# Nanobody mutations against a Pseudomonas quorum-sensing-regulated virulence factor

Target, a quorum-sensing-regulated virulence factor from Pseudomonas: MLRLTVPSIALLLALPFSVQAASLKDFELNKMLKDVAQKSNETLPREINEHILEVAYTVEDNQLIDHLSVQSDYAQSMRDNPKVVYLQMGASVCRNVNYRKLMAQGAIMRYEFTENKSNRPVASVRFVESDCPKEPPAKKK

Starting nanobody, numbered sequentially like the target: QVQLVESGGGLVQAGGSLRLSCAASGFTVSSRNMYWYRQAPGKEREWVAAIQHFKDSTEYADSVKGRFTISRDNAKNTVYLQMNSLKPEDTAVYYCYVLDFQEYWGQGTQVTVSA

Modelled complex:
Amino acid sequence: MLRLTVPSIALLLALPFSVQAASLKDFELNKMLKDVAQKSNETLPREINEHILEVAYTVEDNQLIDHLSVQSDYAQSMRDNPKVVYLQMGASVCRNVNYRKLMAQGAIMRYEFTENKSNRPVASVRFVESDCPKEPPAKKK
Amino acid sequence: QVQLVESGGGLVQAGGSLRLSCAASGFTVSSRNMYWYRQAPGKEREWVAAIQHFKDSTEYADSVKGRFTISRDNAKNTVYLQMNSLKPEDTAVYYCYVLDFQEYWGQGTQVTVSA
């Protein structure tokens, strides 16, 4: 039915890996996210699949916003299934190591879906690190 | 908390004009796609207009194209719908709408166009 996955973002490999998350100020995080958006935008727009076009990244405070355009037939199935959209996007975000690094530094990963041509709303979801499981199910003992 | 408050509705004769306002709080209108919908008596709510925040592009339902204009004033955090050449079929309650994780609707403003 629905098959949603998050696209890759450019430049994530250049992000500081050190334990600076607690020392980062809101200004420094915002600047880092703007750099990620700028680099990612150099290759946009692009088709994610036959249903979804990735249009642009924007930044608002600590939010990295991926704007996606959806074909009409697929858009309605997303509108009809908002919990499925949230769960599938969340699962994909939480398994992406690069998104996890950003969220660990206080970023919000935000996805805005609109219908192609009309720009009618389709879905709006967002994720923070606390929305993700900390680790896989633990073994006994 | 997100709130949307519409105003500017009223009674107008066919051929007249009205400007609706949607004052937003809890977010900035420059950072969200904003929409107008309407609901005529006995009909389902229908989309009227959209304004995208990052492209500053506008789109309209076919029934209002060329007569209605959506715009925004970022300093006032307000979205407008300028309605010209009004027809009796434009009679409806007009709603401002934003999808920001959740759906947010204003309470609506009544527009009545008399023949």

All structures and binding effects here were computed, and none was measured.

## CDR1 and CDR2

The first candidate, R32Y/A50E, was predicted to bind far worse than the starting nanobody, which remained the template. In CDR1, Arg32 had formed a salt bridge with target Glu60 while lying against the like-charged target Arg110. In CDR2, Ala50 had only grazed target Ser118. The mutant had no reliable pose, so its contacts could not be read. Tyrosine removes a positive charge, and glutamate puts a larger, charged group where alanine may have had little room, but the two effects could not be separated.

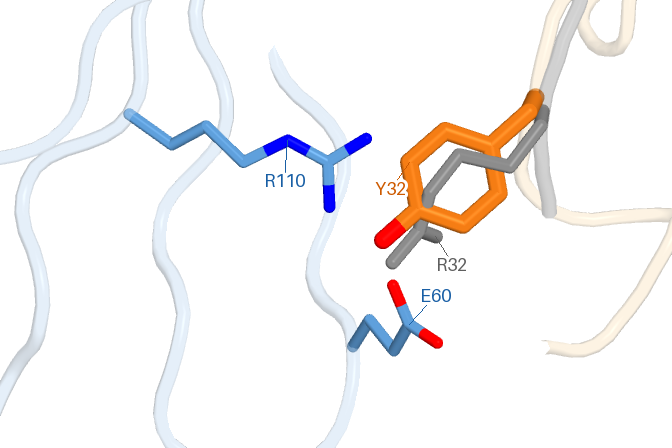
R32Y laid onto the template's pose near target Glu60 and Arg110, with the old side chain gray, the new one orange and target residues blue. Only one of the repeated predictions is pictured each time, with dashes for its possible hydrogen bonds; only those that persist from model to model count as bonds in the text.

Predicted affinity was lower for S31N/F54Y, and the template stayed. Ser31 in CDR1 had hydrogen bonded to target Glu60, whereas asparagine merely rested against it. Phe54 in CDR2 had covered target Val55, Ala56, Thr58 and His67 on the strands, and tyrosine kept all but Thr58. Elsewhere, the nanobody's Leu99 gained a backbone hydrogen bond to target Ser124, and its Trp47 lost touch with target Ser118. Either the missing bond to Glu60 or the added hydroxyl on a partly nonpolar patch could have been the cost.

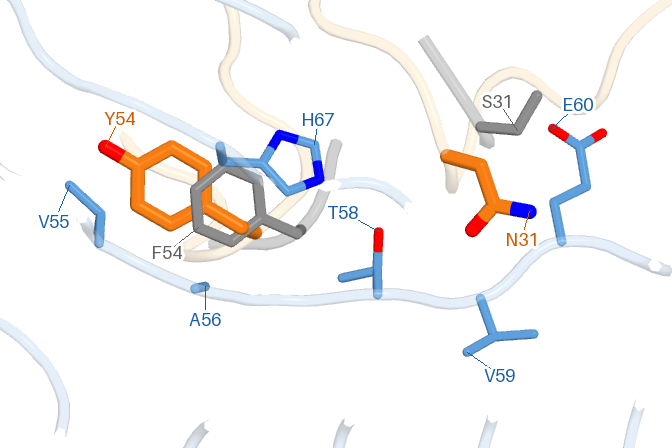
S31N/F54Y with target Val55, Ala56, Thr58, Glu60 and His67.

## Along target residues 117 to 126

With F101Q in CDR3, the nanobody was predicted to bind better, and this candidate became the template. Phe101 had leaned on target Tyr86 and Arg126, with a backbone hydrogen bond to Ser124. Glutamine gave up Tyr86 but held Ser124 backbone to backbone, lay along Val125 and Arg126, and hydrogen bonded to the Arg126 backbone. The nanobody's Asp100 also gained a salt bridge to Arg126, although its Arg32 came near that same positive charge. An exposed strand offers backbone groups for hydrogen bonding, which may be why an amide suited it better than a phenyl ring.

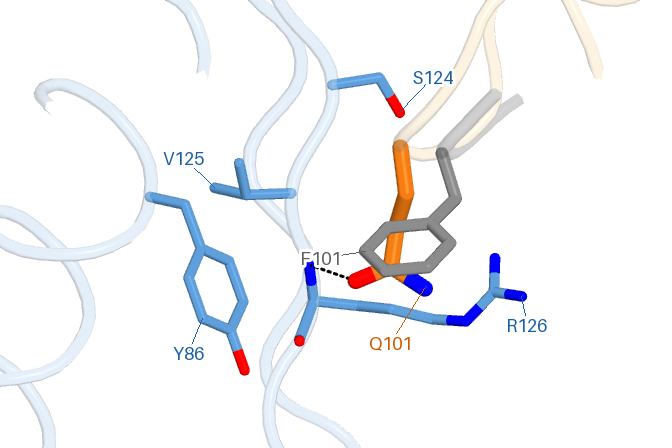
F101Q with target Tyr86, Ser124, Val125 and Arg126.

Y35L, at the end of CDR1, was predicted to bind far worse and was dropped. Tyr35 had hydrogen bonded to the backbone of target Asn119 and packed against Arg120 and Pro121 in the same loop. Leucine, shorter and without a donor, reached only Pro121. The nanobody's Gln52 and Glu59 also lost contacts with Asn119, and its Ser31 no longer lay against target Glu60. The tyrosine therefore seemed to position the target loop for its neighbors as well as gripping it directly.

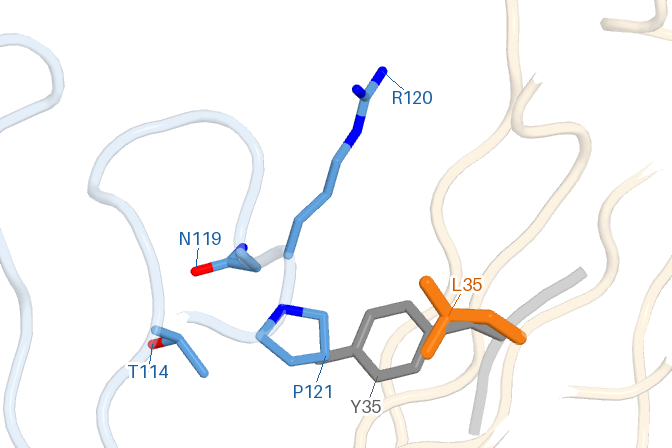
Y35L with target Asn119, Arg120 and Pro121.

For E59L/L99A, predicted affinity was far lower, so the F101Q template was kept. Glu59 on the CDR2 side had rested on target Ser118 and Asn119, and Leu99 in CDR3 had covered target Pro121, Ala123 and Ser124. No dependable pose emerged for the pair. Alanine would be expected to leave much of that largely nonpolar surface uncovered, while leucine at 59 cannot hydrogen bond to a polar loop through its side chain. Either or both could have been responsible.

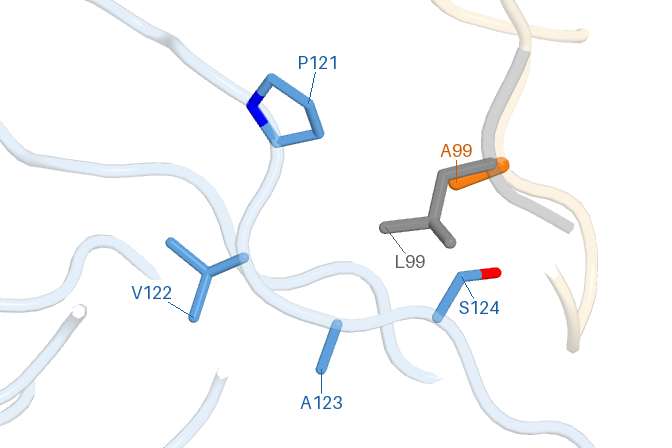
L99A laid onto the template's pose, with target Pro121, Val122, Ala123 and Ser124.

## The target's acidic pair and its Asn119 loop

S31R/K55R was predicted to bind better and was carried forward. Ser31 in CDR1 had been lying against target Glu60, with a backbone hydrogen bond to target Arg110. Arginine lost that bond but stayed against Glu60 and reached on to form a salt bridge with target Asp61. At nanobody position 55 in CDR2, lysine and arginine alike only brushed target Val55. The contacts pointed to the long, positive side chain beside two acids as the likelier source of the gain, though neither mutation was made alone.

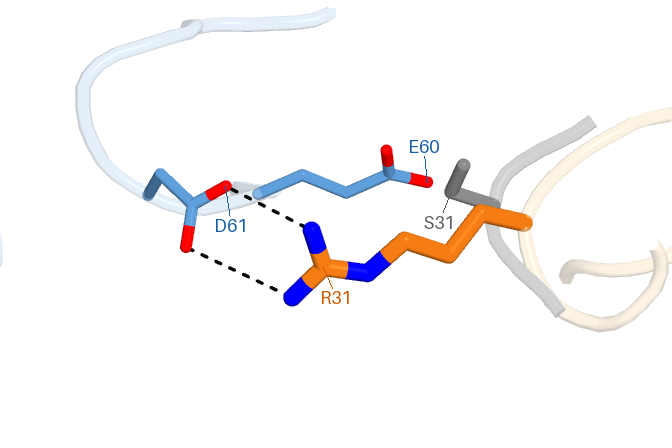
S31R with target Glu60 and Asp61.

Predicted affinity was higher with E59N, on the CDR2 side, and it joined the template. Glutamate had sat against target Ser118 and Asn119 without hydrogen bonding to them. Asparagine preserved that packing and added hydrogen bonds to Asn119 and to the backbone of target Lys117. A carboxylate normally only accepts hydrogen bonds, whereas an amide can also donate them and costs less to remove from water. Despite the nearby lysine, this loop appeared to favor a neutral partner over an acidic one.

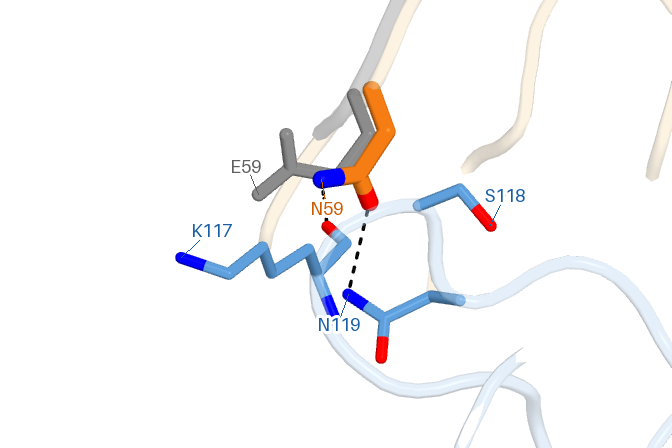
E59N with target Lys117, Ser118 and Asn119.

R31Q in CDR1 left predicted affinity about the same, and the template kept its arginine. In that template, Arg31 formed salt bridges with both target Glu60 and Asp61. Glutamine still lay against Glu60, hydrogen bonded to Asp61 and restored the backbone bond to target Arg110. Other contacts shuffled: the nanobody's Arg32 lost its bridge to Glu60, its His53 met target His67, and its Gln101 traded a bond to target Ser124 for one to the Arg126 backbone. A positive charge at 31 was apparently optional, perhaps because a long neutral donor could also reach Asp61.

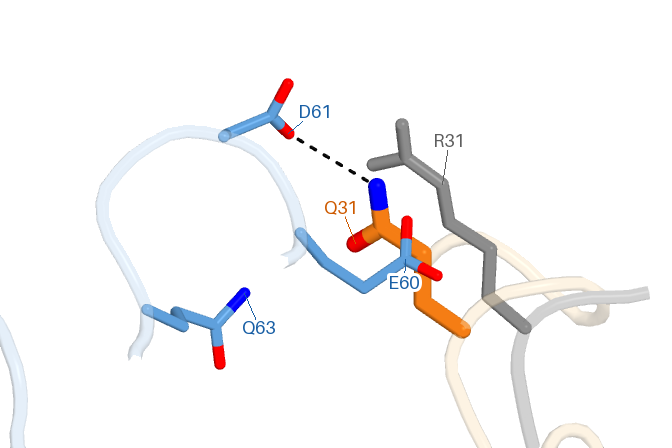
R31Q with target Glu60, Asp61 and Gln63.

The candidate carrying F54R/N59E, both in the CDR2 region, was predicted to bind far worse and was set aside. Arg54 touched the same target residues as Phe54 had, namely Ala56, Thr58 and His67. Glu59 lost both of asparagine's hydrogen bonds and its contact with target Ser118, leaving only Asn119. Since this undid the earlier gain from E59N, some loss was expected. Arginine may have added to it by placing a charge on a patch where it found no salt bridge, but its share was uncertain.

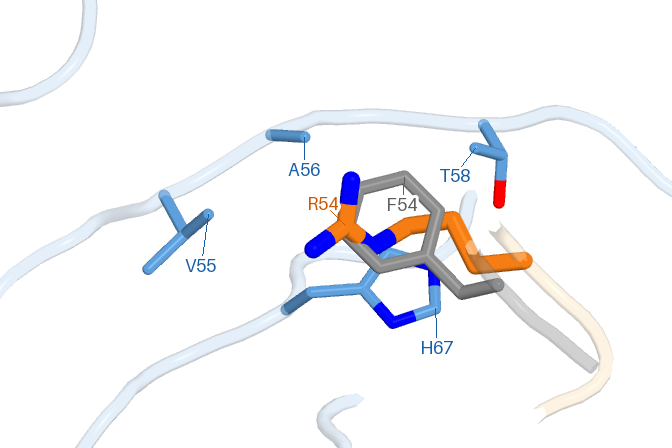
F54R with target Val55, Ala56, Thr58 and His67.

## Side chains in and around CDR1 and CDR2

R32P in CDR1 was predicted to bind worse and was not kept. Arg32 had occupied a mixed electrostatic setting, bridging to target Glu60 but sitting near target Arg110 and Arg126. Proline made no lasting contact with the target, so both the attraction and the repulsions disappeared. It also lacks a backbone NH and restricts the shapes a loop can take, which may have disturbed CDR1.

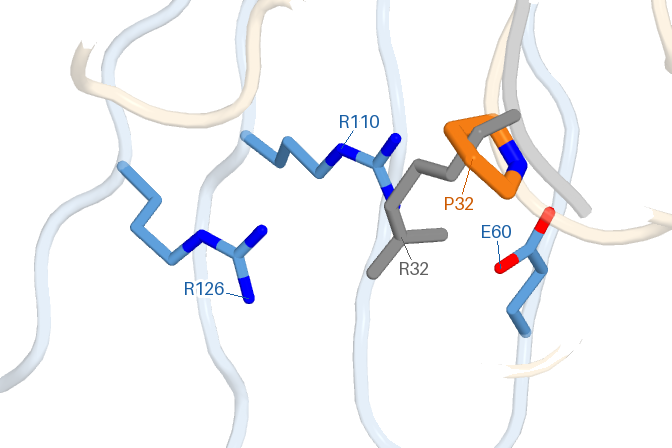
R32P with target Glu60, Arg110 and Arg126.

F54L in CDR2 gave roughly unchanged predicted affinity, and phenylalanine stayed in the template. Its ring had spanned target Ala56, Thr58 and His67, while leucine touched only His67. The smaller footprint carried no clear penalty, suggesting that a nonpolar side chain against His67 was enough. It also made the lost Thr58 contact a less convincing explanation for the S31N/F54Y result.

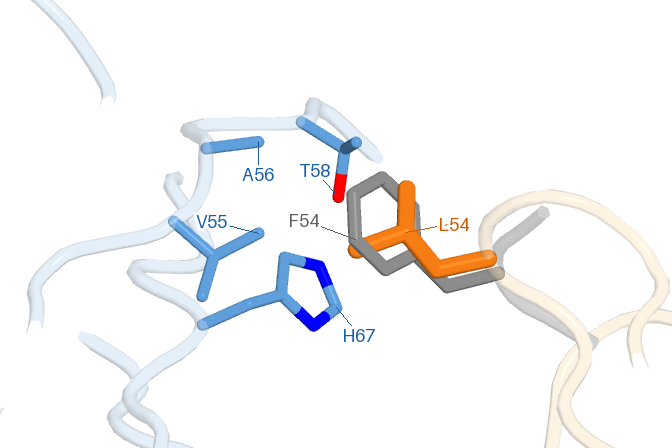
F54L with target Val55, Ala56, Thr58 and His67.

The nanobody was predicted to bind about equally well with Y35W at the end of CDR1, so the template did not change. Tryptophan reproduced tyrosine's hydrogen bond to the backbone of target Asn119 and its packing against Arg120 and Pro121, although the nanobody's Arg31 lost its bridge to target Glu60. The indole NH can donate a hydrogen bond much as the phenol hydroxyl does, and both sit on broad, flat rings. That combination, absent in leucine, probably explained the tolerance.

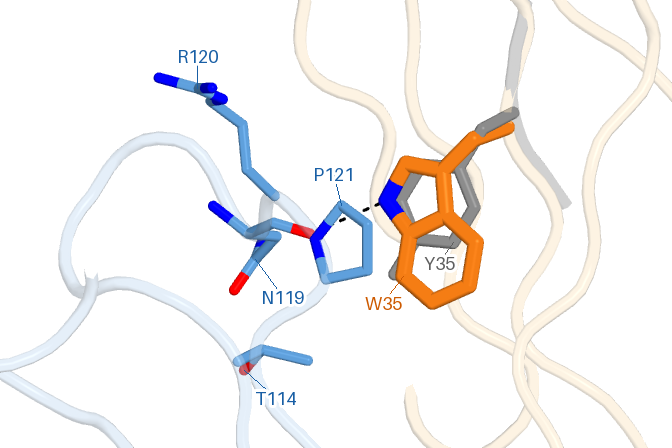
Y35W with target Asn119, Arg120 and Pro121.

Predicted affinity was essentially level for R32S in CDR1, and Arg32 was retained. Like proline, serine had no persistent target contact, giving up the bridge to target Glu60 along with the closeness to Arg110 and Arg126. The nanobody's His53 picked up a hydrogen bond to Glu60 and its Arg31 a backbone bond to Arg110, while its Gln101 lost the bond to target Ser124. Arginine's attraction and repulsions may have roughly cancelled, or the new bonds may have compensated. Proline's penalty thus looked more like a backbone effect, and losing this salt bridge seemed insufficient to explain R32Y/A50E.

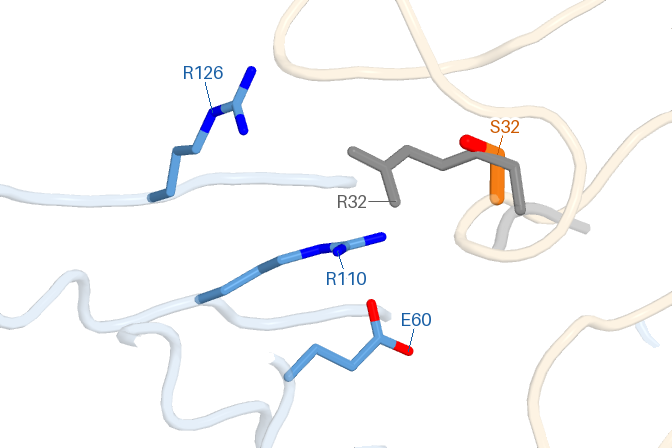
R32S with target Glu60, Arg110 and Arg126.

Y35I, at the end of CDR1, was predicted to bind far worse and was dropped. The template's tyrosine had engaged target Asn119, Arg120 and Pro121, but the isoleucine mutant could not be placed on the target with any confidence. Like leucine, isoleucine has neither a ring nor a side-chain donor. Taken with the tryptophan result, this suggested that hydrophobicity alone was not enough here, though it did not separate the value of the ring from that of the hydrogen bond.

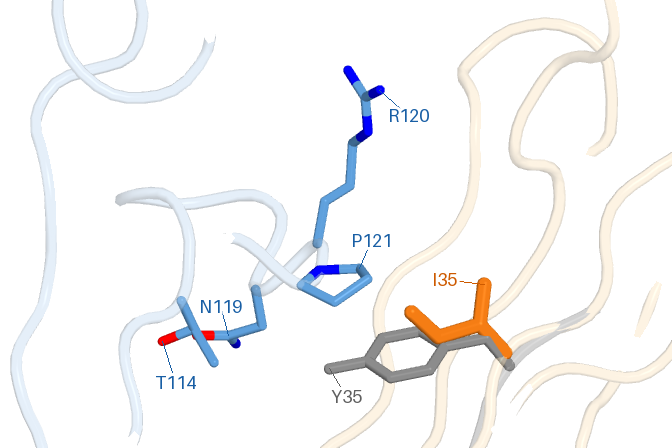
Y35I laid onto the template's pose, with target Asn119, Arg120 and Pro121.

R55T in CDR2 made no clear difference to predicted affinity, and the template stood. The nanobody's Arg55 had only skimmed target Val55, and threonine made no stable contact at all. Removing both length and charge at so little cost fitted a position on the rim of the interface. It also supported, without proving, the idea that position 31 had supplied the gain in S31R/K55R.

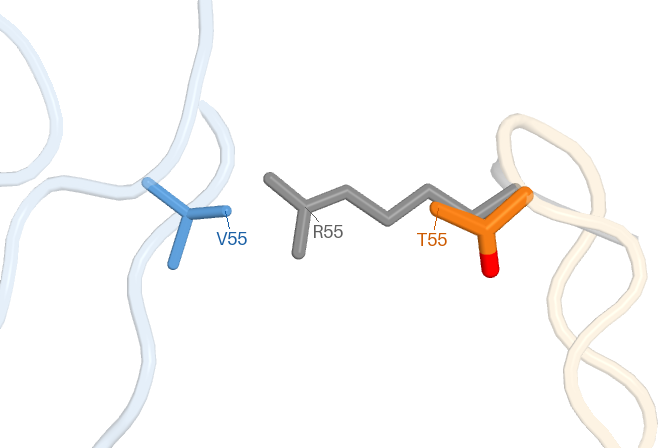
R55T with target Val55.

## The whole interface

The best design carried S31R, K55R, E59N and F101Q. It was predicted to bind far better than the starting nanobody, and its interface was modelled with confidence.

Final nanobody: QVQLVESGGGLVQAGGSLRLSCAASGFTVSRRNMYWYRQAPGKEREWVAAIQHFRDSTNYADSVKGRFTISRDNAKNTVYLQMNSLKPEDTAVYYCYVLDQQEYWGQGTQVTVSA

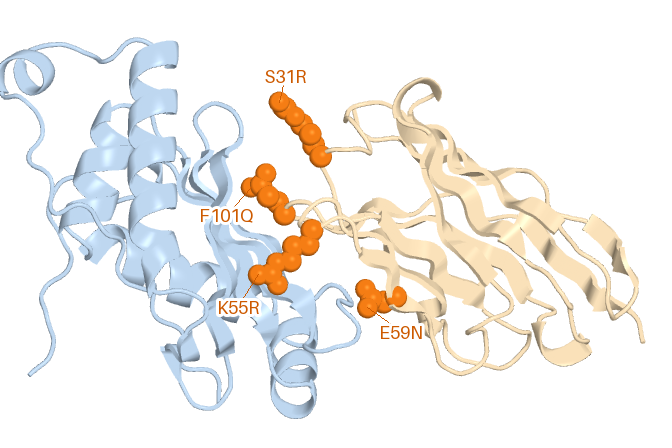
The final complex, with the target pale blue, the nanobody pale orange and the side chains that differ from the start as orange spheres.

The predictions favored a close grip on the target loop from Lys117 to Pro121. Nanobody position 35 did best with an aromatic hydrogen bond donor, tyrosine or tryptophan, and position 59 with asparagine rather than glutamate. The nanobody's Trp47, Gln52 and Tyr97 also contacted this loop but were never varied. Along the adjoining target strand, glutamine was favored over phenylalanine at nanobody position 101, beside the salt bridge from Asp100 to target Arg126. Leu99 covered target Pro121, Ala123 and Ser124 and seemed worth keeping, although it was changed only in a pair.

Near target Glu60 and Asp61, the predictions favored a long donor at nanobody position 31, either arginine or glutamine. Position 54 accepted phenylalanine or leucine against target His67, position 32 tolerated serine, and position 55 mattered little. The clearest things to avoid for predicted affinity were leucine or isoleucine at 35, proline at 32 and glutamate at 59. R32Y, A50E, S31N, F54Y, F54R, E59L and L99A appeared only in pairs predicted to bind worse, so each deserved caution, with its individual effect unresolved.